# Side-chain replacements in a minibinder for a T9SS domain protein

The surface this binder covers is made mostly of strands and loops, with aromatic and aliphatic side chains lying among charged residues and exposed backbone. It belongs to a T9SS C-terminal target domain-containing protein from the Bacteroidota/Chlorobiota group.

Target sequence: MFAGTSNGVYRSTNFGINWTPSNNGMELIDVNFIAIQDTNTLFASTVDSGLYVSLDNGNSWFAFNDGLPTLKLTGVRVMGTYLYCGTNGYGVWRRPISDIVTEVNENNISEKSSDFELGQNYPNPFNPSTKIRFSIPAVTLSEVEWSLVTLKIYDVLGNEIATLINEEKPAGTYEVEFNTSSIKHFPSSGIYFYQIKCGSFIQTKKMSLLK

Starting minibinder, 74 residues: DEEEKKLFNVEEVKKEIKERKPDDPKKAKQAEKILDDFAKNNGGEVELGQIAIAVFLVLFVPPMEPIDEEEAKQ

All structures and effects on binding described here are computed, not measured. Each mutant is made from the best design so far, called the baseline, and compared with it. Replacements are always in the binder.

## Mutant 1

Problem: Binder E3 only grazes target S189, G190 and L210, while binder E71 forms a salt bridge with target R94. What do E3->L and E71->D do?

Solution: Predicted affinity increases, and this mutant becomes the baseline. L3 rests against target G190 and S208, D71 makes no lasting contact, and binder E4 no longer lies near the like charge of target E103. Better packing and less repulsion may outweigh the lost salt bridge.

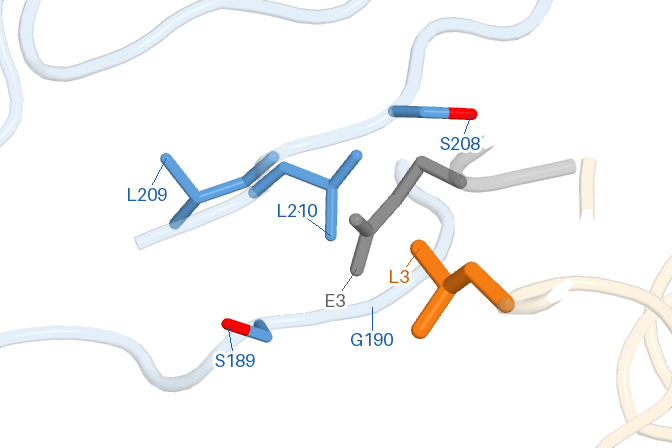
E3->L beside target S189, G190, S208 and L210, with the old side chain gray, the new one orange and target residues blue. Dashes in these pictures mark polar contacts in a single prediction; only those that persist from model to model count as bonds in the text.

## Mutant 2

Problem: In the baseline, neither K26 nor D37 of binder helix 2 touches the target consistently. How does a mutant with K26->E and D37->I fare?

Solution: It outperforms the baseline in silico, and both replacements are kept. E26 stays out of contact, while I37 meets target G25 and F62 and makes a backbone hydrogen bond to N24. Nonpolar packing against the aromatic ring plausibly helps, although neither replacement is tested alone.

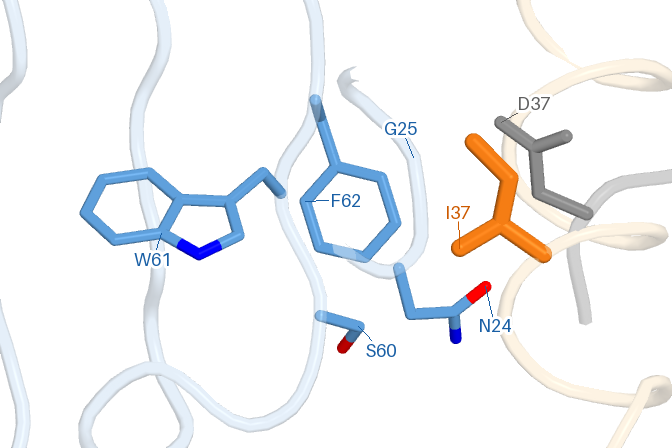
D37->I with target N24, G25 and F62.

## Mutant 3

Problem: In binder helix 3, L48 touches target V156, G190 and I191, and F60 sits among target Y154, G158, F193 and T204. What follows from L48->F and F60->L?

Solution: Predicted binding is greatly reduced, so the baseline stands. F48 keeps the same partners. L60 retains target Y154 and F193 and adds a backbone hydrogen bond to Q195, but loses G158 and T204. Binder V61 also loses its hydrogen bond to target R95. Leucine may underfill the ring's site, though F48 could share the blame.

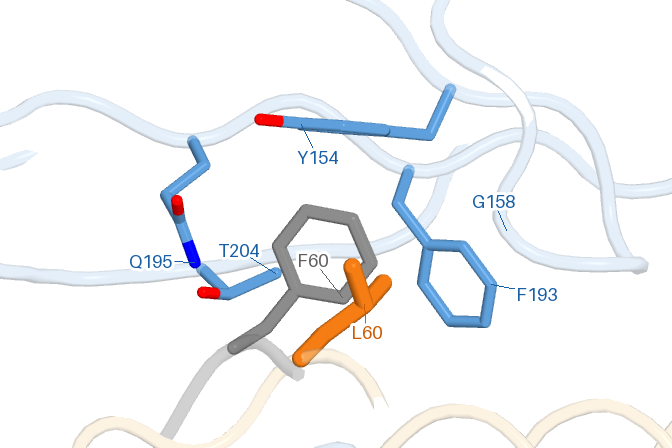
F60->L with target Y154, G158, F193, Q195 and T204.

## Mutant 4

Problem: Binder I37 contacts target N24, G25 and F62, and binder F60 lies against target Y154, G158, F193 and T204. What is the effect of I37->V with F60->H?

Solution: The pair is computed to be highly unfavorable and is dropped. The binder cannot be placed reliably, so its new contacts are unknown. Polar histidine may be a poor match for the largely nonpolar site that F60 fills.

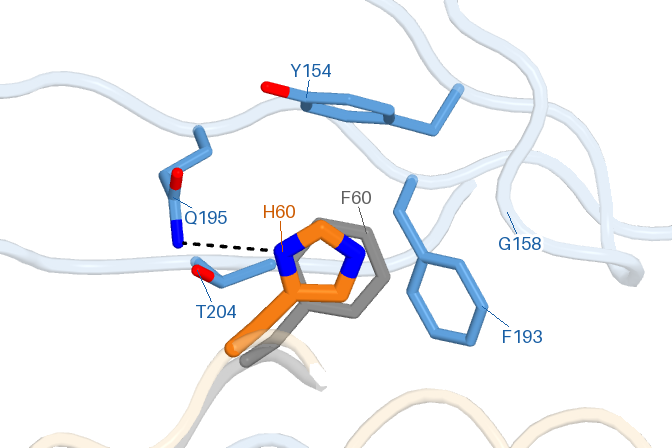
F60->H with target Y154, G158, F193 and T204.

## Mutant 5

Problem: In the loop after binder helix 3, P63 touches target D66, and E65 holds target R94 through backbone hydrogen bonding, packing and a salt bridge. How do P63->Q and E65->Q compare?

Solution: Predicted binding is essentially unchanged, and the baseline stays. Q63 touches target D66 and G67, while Q65 keeps only the backbone bond to R94. This suggests that the backbone pairing matters more here than the charge.

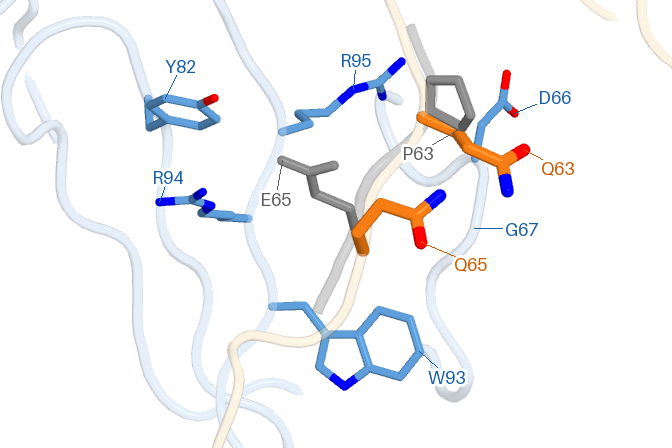
P63->Q and E65->Q with target D66, G67 and R94.

## Mutant 6

Problem: Binder P62 touches target P96 and hydrogen-bonds to R95 through its backbone. Binder M64 pairs with the backbone of target D66 and nestles among G67, L68, C85, W93, R94 and R95. What happens with P62->V and M64->L?

Solution: Predicted affinity decreases sharply, and neither is kept. Both backbone bonds survive, but V62 trades target P96 for D99, and L64 loses target G67 and C85. Binder V61 loses its hydrogen bond and E65 its salt bridge. The loop may need proline's rigidity, methionine's unbranched reach, or both.

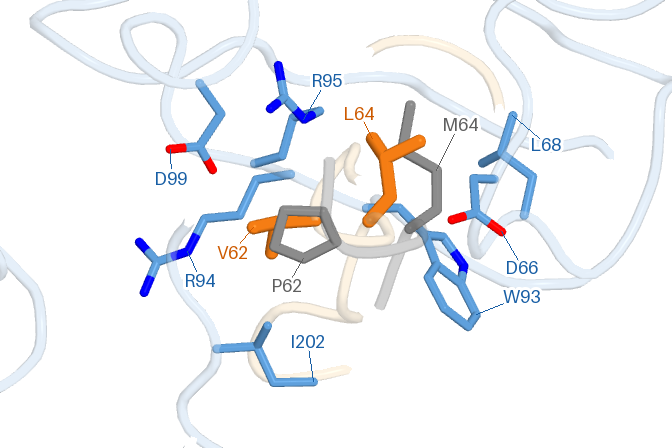
P62->V and M64->L with target D66, L68, W93, R95 and D99.

## Mutant 7

Problem: Binder E4 leans on target I191 and forms a salt bridge with K206, while binder F60 occupies the site around target Y154 and F193. What results from E4->D and F60->L?

Solution: The pair is expected to reduce affinity and is set aside. D4 keeps the salt bridge but no longer reaches target I191, and L60 again loses target G158 and T204. A second setback involving F60->L points to a need for the ring, without isolating it.

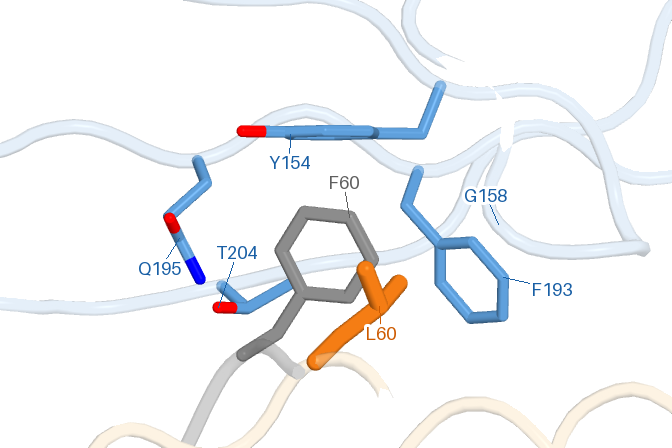
F60->L among target Y154, G158, F193, Q195 and T204.

## Mutant 8

Problem: Binder L3 contacts target G190 and L210, and binder R20 contacts target N159. What do L3->W and R20->K bring?

Solution: This mutant underperforms by a wide margin in silico, leaving the baseline in place. W3 adds target I191 and S208, and K20 still touches target N159. These contacts do not explain the drop.

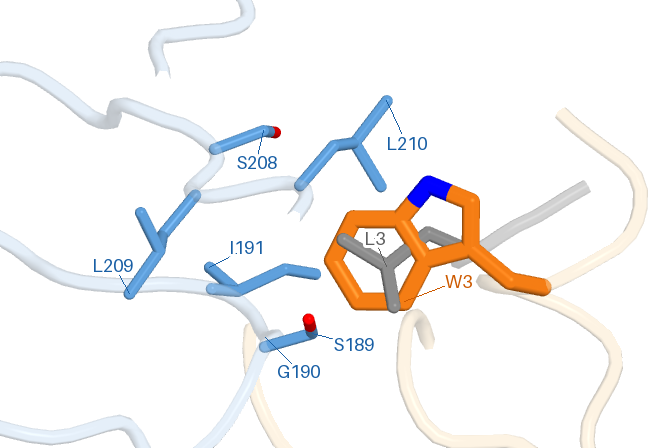
L3->W with target G190, I191, S208 and L210.

## Mutant 9

Problem: Binder E16 lies against target L157, and binder A52 against target I191. How does the design respond to E16->N and A52->T?

Solution: Predicted affinity decreases steeply, and the mutant is discarded. N16 hardly reaches target L157, while T52 touches target F193 as well as I191. Lost cover at position 16, or crowding by a branched, polar side chain at 52, could be responsible.

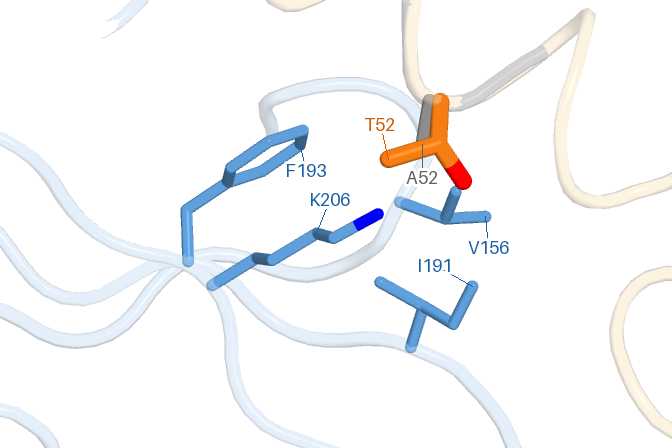
A52->T with target V156, I191, F193 and K206.

## Mutant 10

Problem: Binder L3 touches target G190 and L210, whereas binder E45 has no stable target partner. What comes of L3->F and E45->K?

Solution: The combination is computed to be unfavorable and is not adopted. F3 adds target S189 and S208. Both aromatic replacements here widen contact yet appear in poorer mutants, so leucine may fit better, though the accompanying replacements cloud that inference.

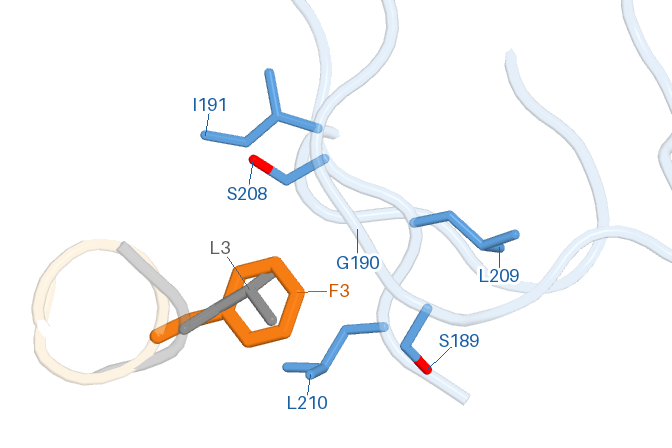
L3->F with target S189, G190, S208 and L210.

## Mutant 11

Problem: Binder K6 makes no persistent contact, while binder V61 touches target F64 and R95, with a backbone hydrogen bond to the latter. What do K6->M and V61->I do?

Solution: Predicted binding is about the same, so the baseline is retained. M6 remains unengaged, and I61 preserves valine's contacts while reaching target I100. Position 61 appears to accept either branched, nonpolar residue.

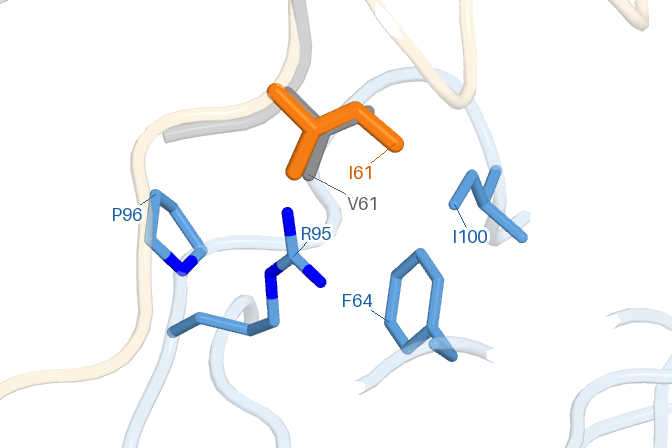
V61->I with target F64, R95, P96 and I100.

## Mutant 12

Problem: Binder M64 fills the site lined by target L68, C85, W93, R94 and R95, and binder K73 has no regular partner. How do M64->R and K73->F fare?

Solution: They are expected to reduce affinity severely and are rejected. No trustworthy bound arrangement emerges. One possible reason is that arginine brings positive charge into a partly nonpolar site beside the target's own arginines.

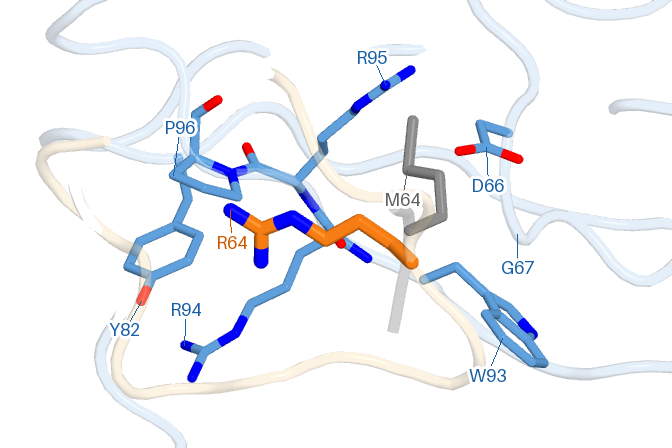
M64->R, laid onto the baseline's pose, with target D66, W93, R94 and R95.

## Mutant 13

Problem: Besides filling its site, binder M64 bonds to the backbone of target D66, and binder P66 rests on target W93. What is the outcome of M64->V and P66->F?

Solution: Predicted binding is reduced, and the baseline holds. F66 still meets target W93, but V64 loses the backbone bond along with target L68, C85 and R94. Binder K27 and P63 also let go of target D66. Valine is probably too short, consistent with a preference for a long, uncharged side chain.

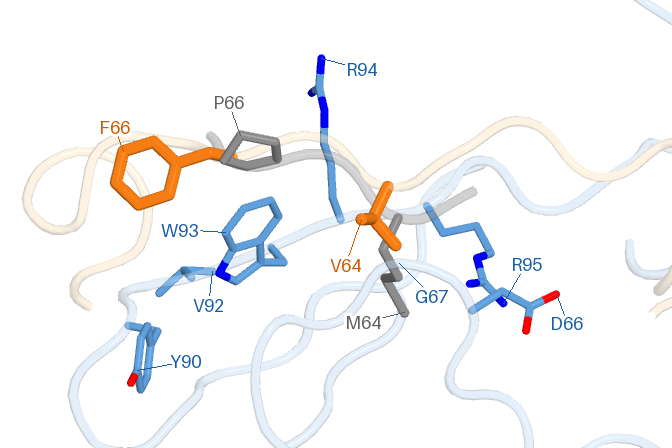
M64->V and P66->F with target D66, G67, W93, R94 and R95.

## Mutant 14

Problem: Binder A31 has no sustained contact, and binder V55 sits against target V156, L157 and F193. What follows from A31->M and V55->T?

Solution: Predicted binding is improved, and this mutant becomes the baseline. T55 keeps valine's partners and hydrogen-bonds to the backbone of target V156. M31 only brushes target L157, and binder K21 gains a hydrogen bond to the backbone of target G158. Threonine likely helps by adding a hydroxyl within a valine-like shape, though M31 may contribute.

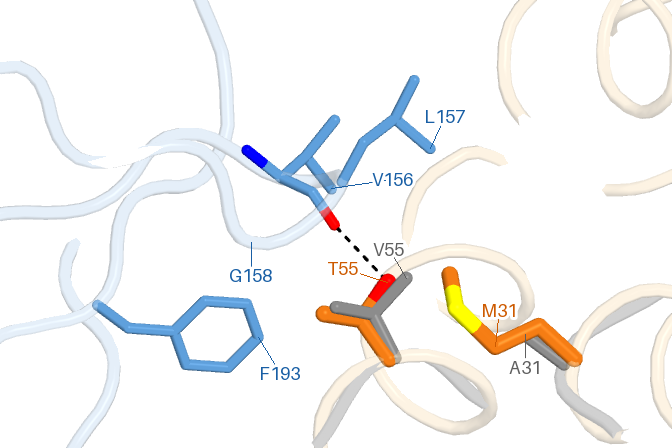
V55->T and A31->M with target V156, L157, G158 and F193.

## Mutant 15

Problem: Binder A52 touches target I191, and binder L57 touches target V53, L55, F62 and F64. What happens with A52->V and L57->F?

Solution: The mutant underperforms in silico and is not carried forward. V52 adds target F193, F57 exchanges target V53 for I100, and binder K21 loses its hydrogen bond. The larger side chains may shift helix 3, which would also fit the result with threonine at 52.

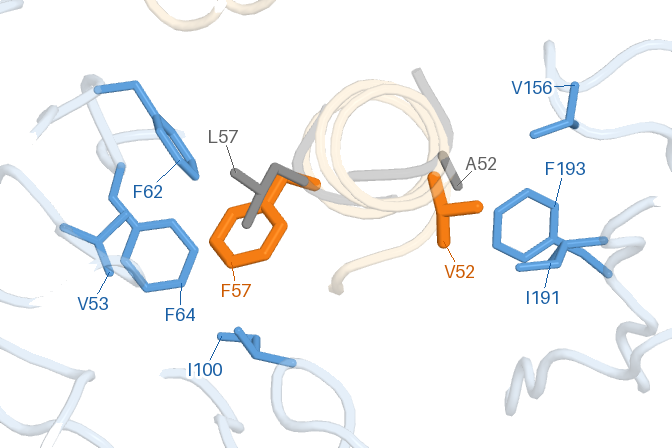
L57->F and A52->V with target V53, F62, F64, I100, I191 and F193.

## What this target wants from a binder

The best design is mutant 14, which carries E3->L, K26->E, A31->M, D37->I, V55->T and E71->D and far outperforms the starting design in silico.

Final sequence: DELEKKLFNVEEVKKEIKERKPDDPEKAKQMEKILDIFAKNNGGEVELGQIAIATFLVLFVPPMEPIDEEDAKQ

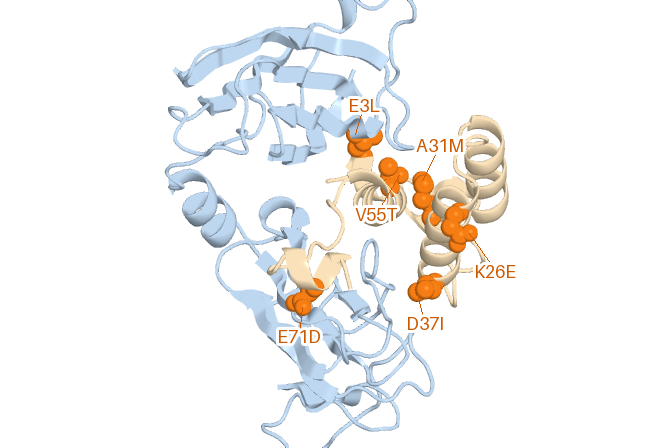
The final complex, with the target pale blue, the binder pale orange and side chains that differ from the start as orange spheres.

The predictions favor an interface carried by binder helix 3 and the loop after it. In the helix, L48, F56, L57 and F60 cover nonpolar target surface, with an apparent preference for phenylalanine at 60, a small residue at 52 and threonine at 55. In the loop, the backbones of binder M64, E65 and I67 pair with those of target D66, R94 and V92. Methionine is favored at 64, while 61, 63 and 65 tolerate the alternatives tried. Outside this core, the predictions favor aliphatic residues at binder positions 3 and 37.

They disfavor designs with aromatics at 3, branched residues at 52, leucine or histidine at 60, and branched or positively charged residues at 64. Because replacements come in pairs, each preference remains an inference, and extra contact alone is no guarantee of better predicted binding.